# A nanobody against an Actinomycetes Rieske domain-containing protein

Target, a Rieske domain-containing protein from Actinomycetes: MLKELCPVDAVATGEAARFEFASAAGNAIAIALVHSESGNWYALEDRCSHGRFKLSDGFVDEETIECTRHGAVFDLATGDPRTLPATKPVKTYPTHVRSGSVFVELDAD

Starting nanobody, numbered sequentially along the chain: QVQLQESGGGLVQAGGSLRLSCTVSGRIYDSSAIGWFRQAAGKGREFVAAMSWNGDSSYHTDSVKGRFTISKDSAKNTMYLQMNSLKPEDTAVYYCAHSYAGLNWDREKKYHNWGQGTQVTVSS

Co-folded model of the target and the binder:
């Protein structure tokens, strides 16, 4: 299922933003949408490894995002942790740019 | 582009009420929010209140809590700020603003589009 989030100019390169909405089933969804310095778009579940902190508040690099509270670094494309402490991967969502807007692919029911 | 226009400002005596309107045009997204900020002469712009466009979430700064109420009329694409029990320290230019993302609503730099402002003057 494709979800339209925002126009391409809503998140500057090197920045991330949190998008919250309800799924069709009514479950809360929070996405960290990341616009890398290279101009690529990534979407990840917006929580750090401990579940208390928003990944969207982190520091964006070309391929990674760093959680501000614990220094954990995650791969933007895969969600895999890249640094200590070892943590579980963060869920990722495919992104698409279409007609000047950024879309994410949400899981089917 | 989202465009915003404020109206309803004016001169009012302390203890009085005003209702500000923010008419919004352009594409509004599910995560969008509308916020109100104000700027007193010689001061920075400060957050007043915000509301999610498609949800029931709202937030008010402590100094206006209980006196100001943010609301919306989606059919008219309009967000309202009802200001009651006005005080001279509420005197400012009031701005409405739009954010595509519904987080950190009290942070000015998270807003993407701004109105021109409307003057509210509360006399003692």
């Amino acid at each position: 299922m494709l979800k339209e989030l925002c126009p391409v100019d809503a998140v500057a390169t090197g920045e991330a933003a949190r998008f919250e909405f309800a799924s069709a089933a009514g479950n809360a969804i929070a996405i960290a949408l990341v616009h890398s310095e290279s101009g690529n778009w990534y979407a990840l579940e917006d929580r750090c490894s401990h579940g208390r902190f928003k990944l969207s508040d982190g520091f964006v690099d070309e391929e990674t995002i760093e959680c501000t509270r614990h220094g954990a670094v995650f791969d933007l494309a895969t969600g895999d942790p890249r640094t200590l402490p070892a943590t579980k991967p963060v869920k990722t969502y495919p992104t698409h740019v279409r007609s000047g807007s950024v879309f994410v692919e949400l899981d089917a029911d | 582009q989202v465009q915003l226009q404020e109206s309803g400002g004016g001169l009012v005596q302390a203890g009085g009420s005003l209702r500000l309107s923010c008419t919004v045009s352009g594409r509004i997204y599910d995560s969008s929010a509308i916020g109100w900020f104000r700027q007193a002469a010689g001061k920075g712009r400060e957050f007043v209140a915000a509301m999610s466009w498609n949800g029931d979430s709202s937030y008010h700064t402590d100094s206006v809590k209980g006196r100001f109420t943010i609301s919306k009329d989606s059919a008219k694409n309009t967000m309202y700020l009802q200001m009651n029990s006005l005080k001279p320290e509420d005197t400012a230019v009031y701005y409405c603003a739009h954010s595509y993302a519904g987080l950190n609503w009290d942070r000015e730099k998270k807003y993407h589009n701004w109105g021109q402002g409307t003057q509210v003057t509360v006399s003692s």

Nothing here is measured; all structures and effects on binding are predictions.

## CDR3 and the target surface around Ala10

Step 1. In what direction, if any, would changing binder Tyr100 to Ala move binding?

Prediction: Sharply downward, so the starting design remains the baseline. The tyrosine in CDR3 rests against target Pro7 and Ala10, and with alanine no reliable complex emerges. A methyl group probably cannot cover the nonpolar patch that the ring does.

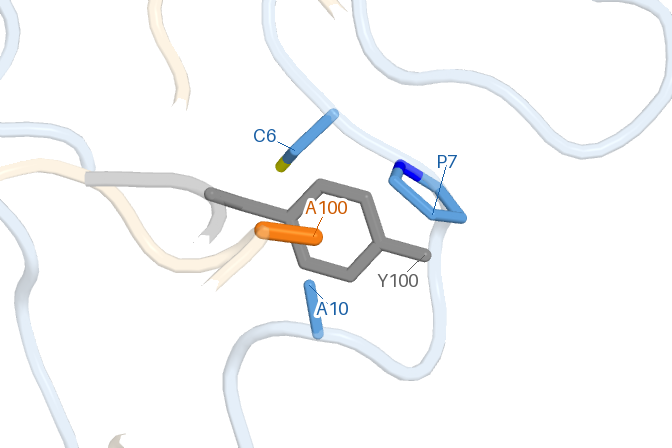
Binder Tyr100 to Ala near target Cys6, Pro7 and Ala10, with the old side chain gray, the new one orange and target residues blue. Each close-up shows one of several predicted models, with close polar atoms joined by dashes; the text goes by what most predictions agree on, which may be fewer bonds.

Step 2. Would binder Ala33 to Ser together with Ala101 to Phe likely compromise the hold on the target?

Prediction: Unlikely; the hold should tighten, and both substitutions enter the baseline. In CDR3, Ala101 touches only target Phe19, whereas the new ring also reaches Ala10, Val11 and Ala17. Position 33, in CDR1, has no lasting contact either way. Filling a hydrophobic surface is a plausible explanation, though neither change is tested alone. Nearby, binder Leu103 leaves target Arg18 and Lys54.

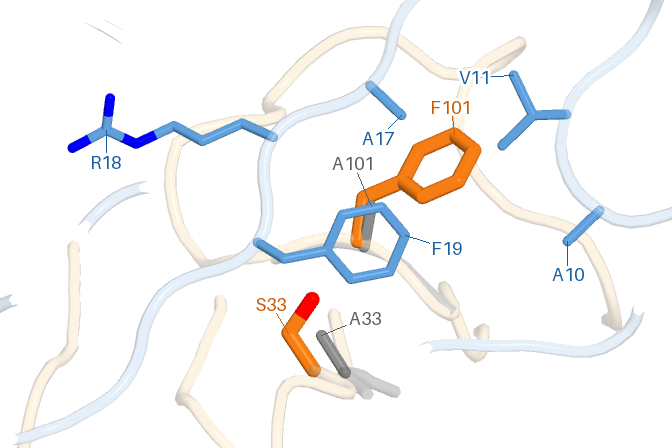
Binder Ala101 to Phe and Ala33 to Ser, with target Ala10, Val11, Ala17 and Phe19.

Step 3. Might binder Arg27 to Asn with Phe101 to Tyr make this a weaker binder?

Prediction: Yes, far weaker, with no dependable pose; the baseline stands. Asparagine lacks the charge that pairs CDR1's Arg27 with target Glu4, and tyrosine brings a hydroxyl to the nonpolar site of Phe101. Either could be responsible.

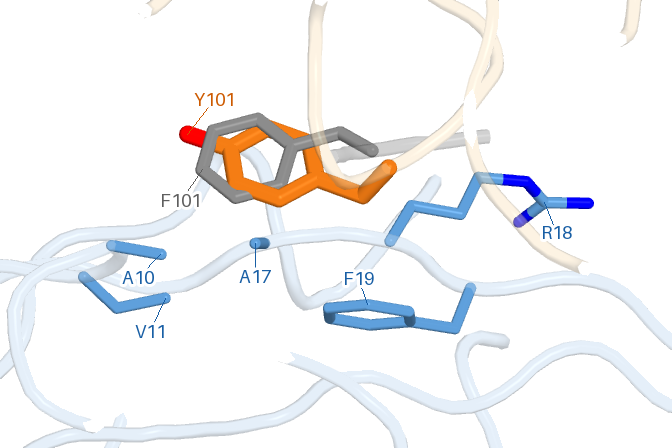
Binder Phe101 to Tyr beside target Ala10, Val11, Ala17 and Phe19.

## CDR1 and the target's N-terminal strand

Step 4. Is the effect of binder Asp30 to Glu on affinity positive, negative or null?

Prediction: Positive, and Glu30 joins the baseline. Both acids form a salt bridge with target Lys3, but glutamate also packs against that lysine and target Phe21. Its extra methylene seems to add nonpolar contact while preserving the charge pair.

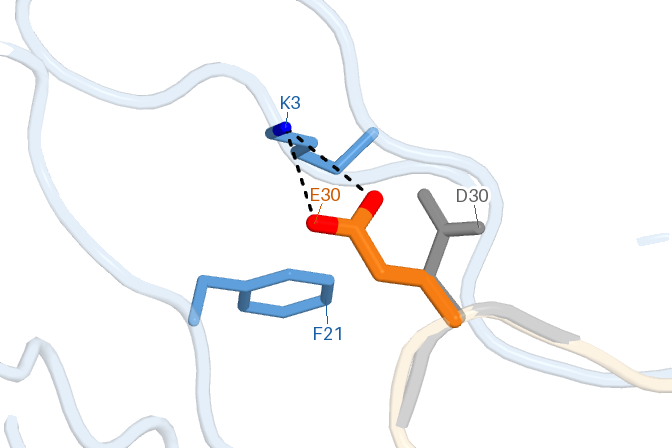
Binder Asp30 to Glu with target Lys3 and Phe21.

Step 5. Which way, if any, would binder Tyr29 to Trp plus His112 to Arg move binding?

Prediction: Steeply downward, and both are dropped. Tryptophan covers target Glu4 through Pro7, as tyrosine does. In CDR3, arginine keeps the hydrogen bond to the backbone of target Ala10, trading packing there for a salt bridge with target Glu15. However, binder Ser31 loses target Phe21, and binder Gly102 loses its backbone hydrogen bond with target Arg18. Bulkier side chains may shift the loops, but the blame cannot be divided.

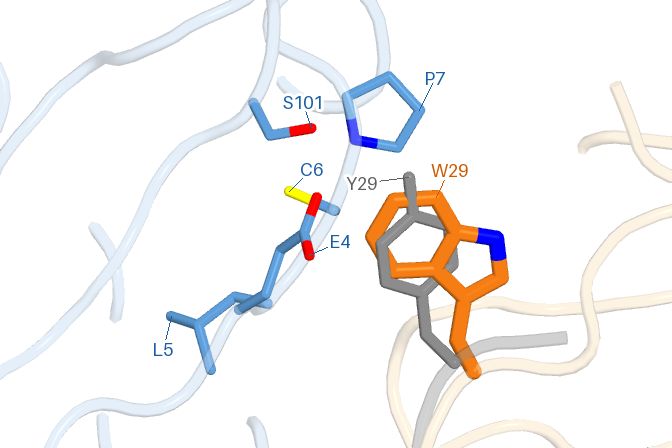
Binder Tyr29 to Trp along target Glu4, Leu5, Cys6 and Pro7.

Step 6. Would binder Ser31 to Arg with Phe101 to Tyr be likely to loosen the grip?

Prediction: Yes, severely; no convincing complex forms, and the baseline is kept. Ser31 sits against target Phe19 and Phe21 and hydrogen-bonds to the backbone of target Glu20, a niche that may be too tight for arginine. Tyr101 now appears in two unfavorable pairs, which makes it suspect without isolating its effect.

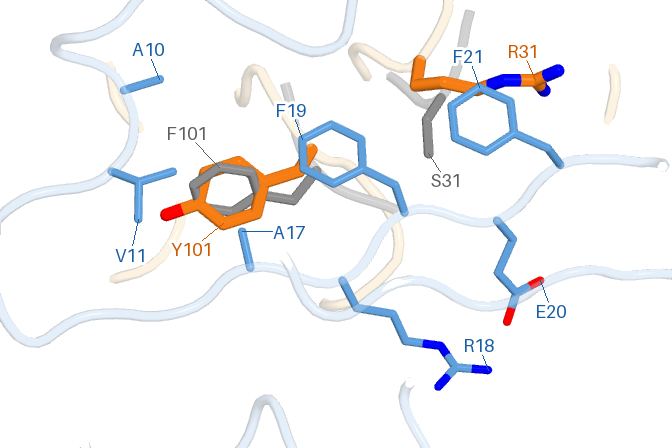
Binder Ser31 to Arg and Phe101 to Tyr, with target Ala10, Val11 and Ala17 through Phe21.

Step 7. Could you tell whether binder Tyr29 to Asp makes this a weaker binder?

Prediction: Much weaker, with no trustworthy pose, so Tyr29 stays. Its ring lies along target Glu4 through Pro7. Aspartate offers little surface for that packing and could also be repelled by Glu4.

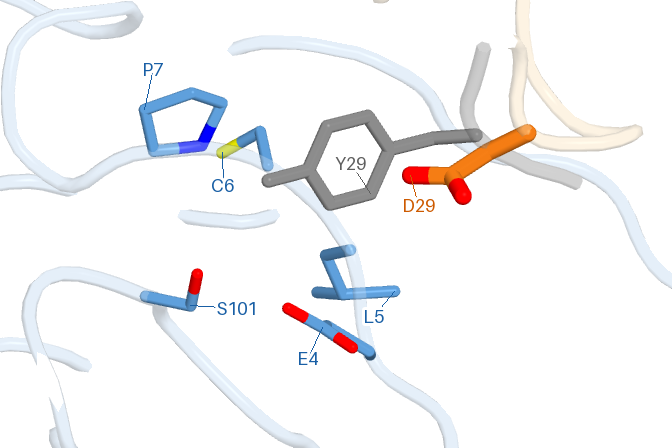
Binder Tyr29 to Asp, the variant laid onto the earlier design's pose, with target Glu4 through Pro7 and Ser101.

## CDR2 and the middle of CDR3

Step 8. Is the effect of binder Gly55 to Ser positive, negative or null?

Prediction: Roughly null, and the baseline keeps glycine. Neither residue makes lasting contact with the target from this CDR2 position, so a small polar addition apparently has little to act on.

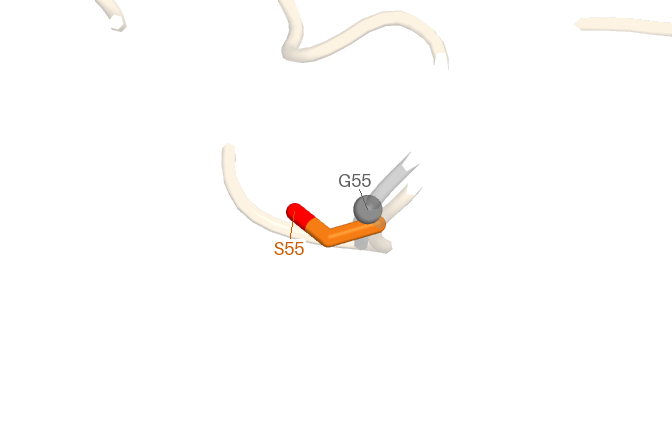
Binder Gly55 to Ser, with no target residue close enough to draw.

Step 9. In what direction, if any, would binder Leu103 to Gly shift binding?

Prediction: Upward, and Gly103 is carried forward. The leucine has no stable target contact in the baseline, and glycine only grazes target Arg18 and Glu20. Such faint contacts hardly explain the gain; removing an idle hydrophobic side chain may let CDR3 settle more comfortably.

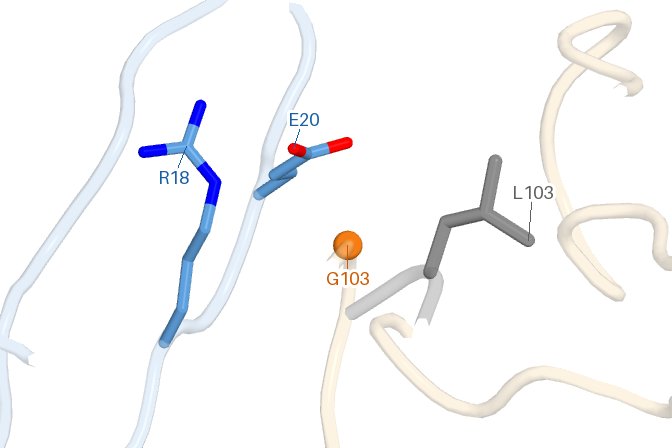
Binder Leu103 to Gly near target Arg18 and Glu20.

## Positions 29 to 31 and position 100

Step 10. Would binder Glu30 to Met likely compromise the hold?

Prediction: Yes, greatly, so Glu30 remains. Methionine keeps neither the salt bridge with target Lys3 nor the packing on Lys3 and Phe21. Binder Ser31 also lets go of target Phe19 and the Glu20 backbone, bonding instead to the backbone of target Leu5. Length alone seems insufficient: the charge probably positions this part of CDR1.

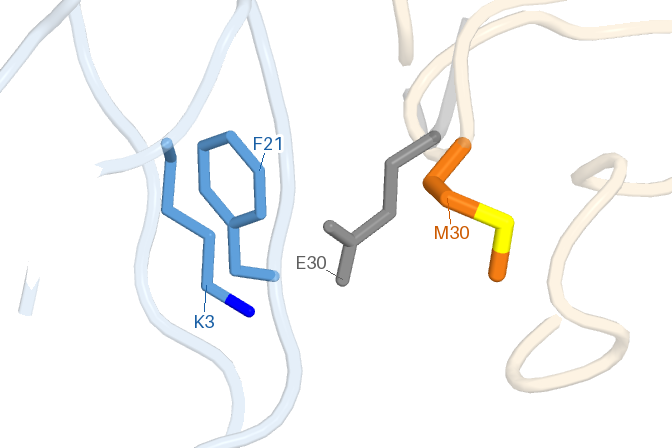
Binder Glu30 to Met with target Lys3 and Phe21.

Step 11. Might binder Tyr100 to Lys leave this a weaker binder?

Prediction: Yes, far weaker, without a reliable pose; the baseline is unchanged. Tyr100 now packs against target Cys6, Pro7 and Ala10. Lysine is long, but flexible and charged. Together with the alanine result, this suggests that the patch needs a broad, uncharged face.

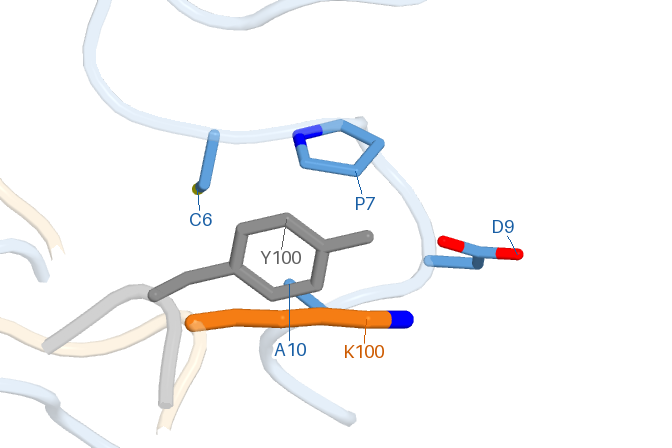
Binder Tyr100 to Lys near target Cys6, Pro7, Asp9 and Ala10.

Step 12. Is the effect of binder Ser31 to Lys positive, negative or null?

Prediction: Strongly negative, and Ser31 is retained. Lysine still touches target Phe21 but loses Phe19 and the hydrogen bond to the Glu20 backbone. Next door, binder Glu30 loses its contacts with target Lys3 and Phe21. A long, positive side chain appears to disrupt both positions, consistent with the earlier arginine pair.

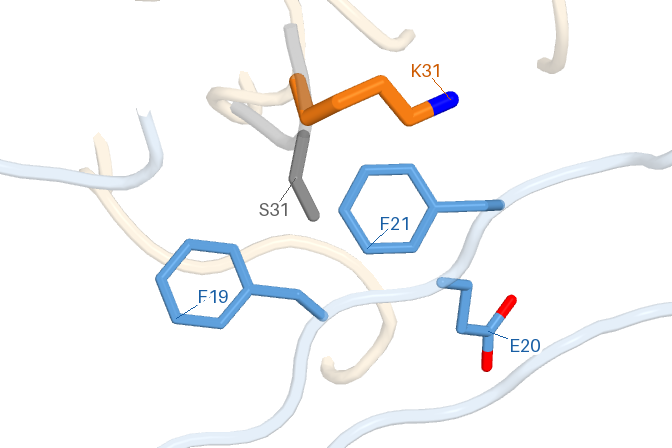
Binder Ser31 to Lys with target Phe19, Glu20 and Phe21.

Step 13. Which way, if any, would binder Tyr29 to Phe with Tyr100 to Phe move binding?

Prediction: It stays about where it is, and the baseline keeps both tyrosines. Phe29 still covers target Glu4 through Pro7, and Phe100 still meets target Cys6, Pro7 and Ala10. The hydrogen bond from Tyr29 to target Ser101 disappears at little apparent cost, suggesting that the rings matter more than their hydroxyls.

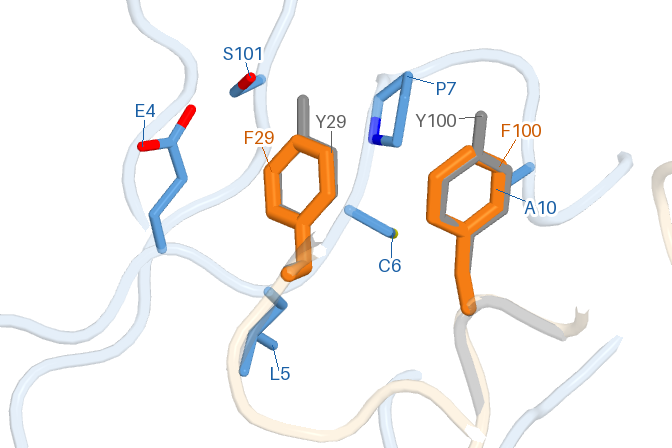
Binder Tyr29 to Phe and Tyr100 to Phe, with target Glu4 through Pro7, Ala10 and Ser101.

## The loops from target Lys3 to Lys54

Step 14. Would binder Trp105 to Tyr be likely to loosen the grip?

Prediction: Unlikely; it should tighten, and Tyr105 enters the baseline. This CDR3 tryptophan has no persistent target contact, while tyrosine just brushes target Glu20. Binder Arg107 also comes near target Lys54, a like charge that would not ordinarily help. The contacts leave this gain unexplained.

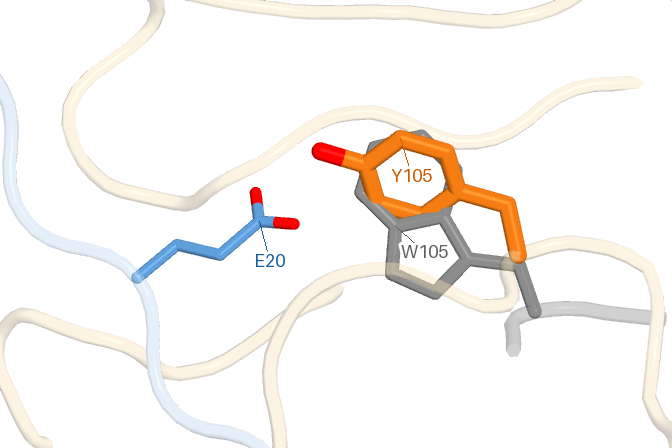
Binder Trp105 to Tyr near target Glu20.

Step 15. On the present baseline, might binder Tyr29 to Asp make this a weaker binder?

Prediction: Yes, far weaker again, and it is discarded. This time a pose emerges, with Asp29 forming a salt bridge to target Lys3. The ring's packing and its hydrogen bond to target Ser101 vanish, as do the salt bridges from binder Glu30 to target Lys3 and binder Arg27 to target Glu4. New contacts from binder Glu30 to target Ala22 and binder His112 to target Ala10 evidently do not compensate.

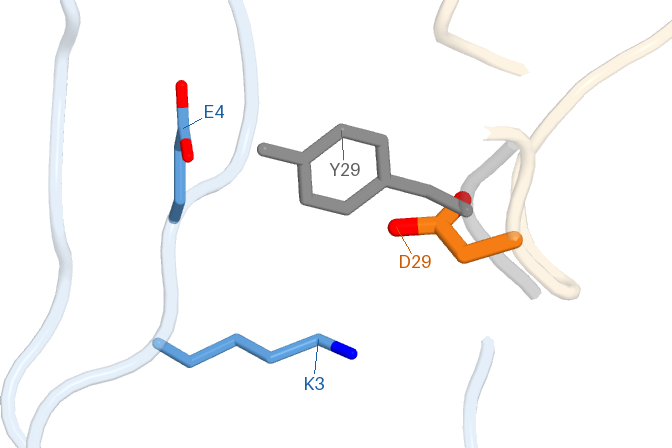
Binder Tyr29 to Asp, the old binder laid onto the new pose, with target Lys3 and Glu4.

Step 16. Is the effect of binder Asn54 to Phe with Gly103 to Asp positive, negative or null?

Prediction: Negative, so neither is kept. In CDR2, phenylalanine loses asparagine's light touch on target Glu20 and Ala22. Asp103 packs against target Arg18 and pairs with target Lys54, but also approaches the like-charged target Asp57, whose salt bridge with binder Arg107 is lost. Mixed charges may make this spot awkward for an acid, though Phe54 could contribute too.

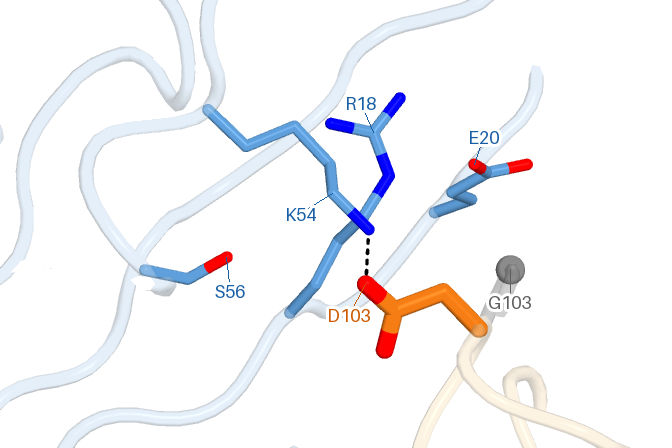
Binder Gly103 to Asp with target Arg18, Glu20, Lys54 and Ser56.

Step 17. In what direction, if any, would binder Tyr29 to Leu plus Phe101 to Asp move binding?

Prediction: Far downward, and the baseline holds. Of the tyrosine's contacts, leucine keeps only target Glu4. Asp101 retains target Ala17 and hydrogen-bonds to the backbone of target Arg18, but abandons Ala10, Val11 and Phe19. New polar contacts, including a salt bridge from binder Lys110 to target Glu15, seem a poor exchange for two rings, whose separate contributions remain unresolved.

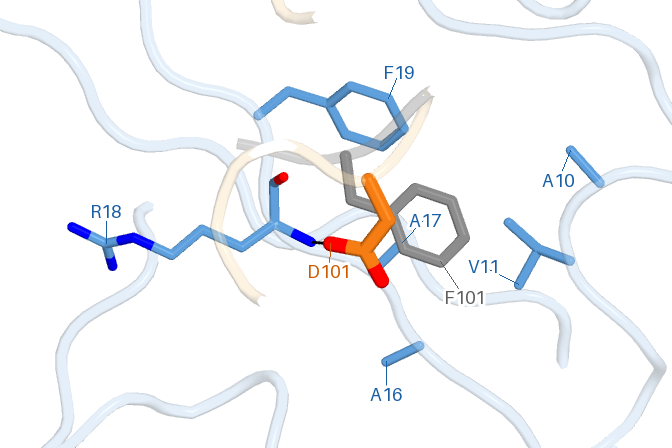
Binder Phe101 to Asp with target Ala10, Val11 and Ala16 through Phe19.

Step 18. Would binder Glu30 to Asp with Arg107 to Phe likely compromise the hold?

Prediction: Yes, and both are set aside. Here the shorter acid loses target Lys3 and Phe21. In CDR3, phenylalanine removes the like-charge encounter with target Lys54 but also the salt bridge with target Asp57. Hydrogen bonds from binder Ser31 to target Glu20 and binder Asn104 to target Lys54 go too. The result agrees with step 4's preference for glutamate, but cannot isolate either substitution.

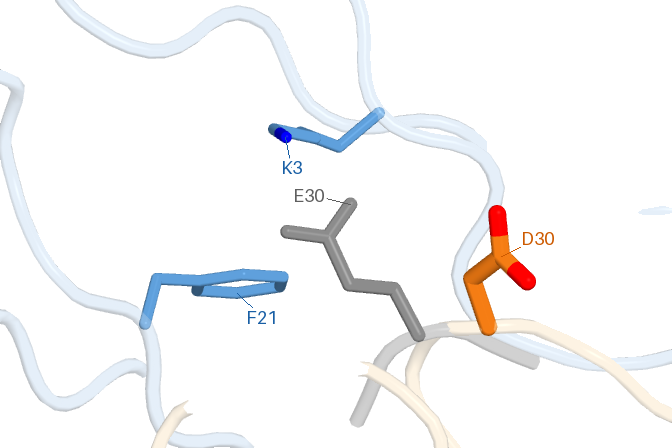
Binder Glu30 to Asp with target Lys3 and Phe21.

## The interface as a whole

The best design is the baseline from step 14, carrying Asp30 to Glu, Ala33 to Ser, Ala101 to Phe, Leu103 to Gly and Trp105 to Tyr. It is predicted to bind far better than the start, with a confidently modelled interface.

Final sequence: QVQLQESGGGLVQAGGSLRLSCTVSGRIYESSSIGWFRQAAGKGREFVAAMSWNGDSSYHTDSVKGRFTISKDSAKNTMYLQMNSLKPEDTAVYYCAHSYFGGNYDREKKYHNWGQGTQVTVSS

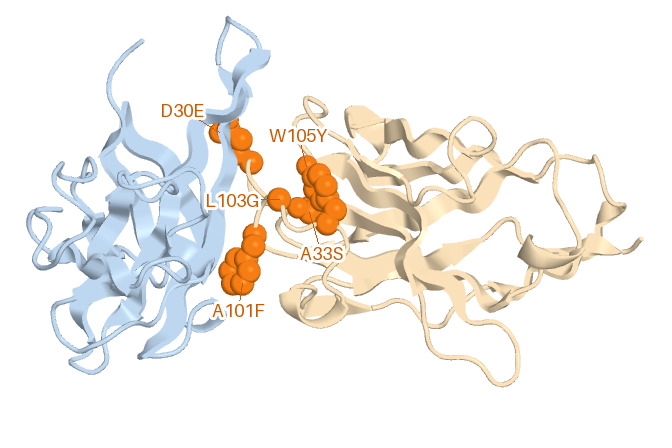
The whole final complex, with the target pale blue, the binder pale orange and side chains that differ from the start as orange spheres.

The predictions favor three aromatic rings on the binder: Tyr or Phe at 29, along target Glu4 through Pro7; Tyr or Phe at 100, over target Cys6, Pro7 and Ala10; and Phe at 101, against target Ala10, Val11, Ala17 and Phe19, though that position is only changed in pairs. They also favor Glu30 reaching target Lys3 and Phe21, and a small Ser31 bonding to the target's Glu20 backbone.

Around this core, binder Arg27 pairs with target Glu4, Gly102 bonds to the backbone of target Arg18, Asn104 bonds to target Lys54, and Arg107 pairs with target Asp57; none is tested alone. Gly103 and Tyr105 are preferred to their larger predecessors, for uncertain reasons.

The predictions argue against small or charged replacements for the rings, long positive side chains at 31, losing the acid at 30, and any new salt bridge that costs existing packing.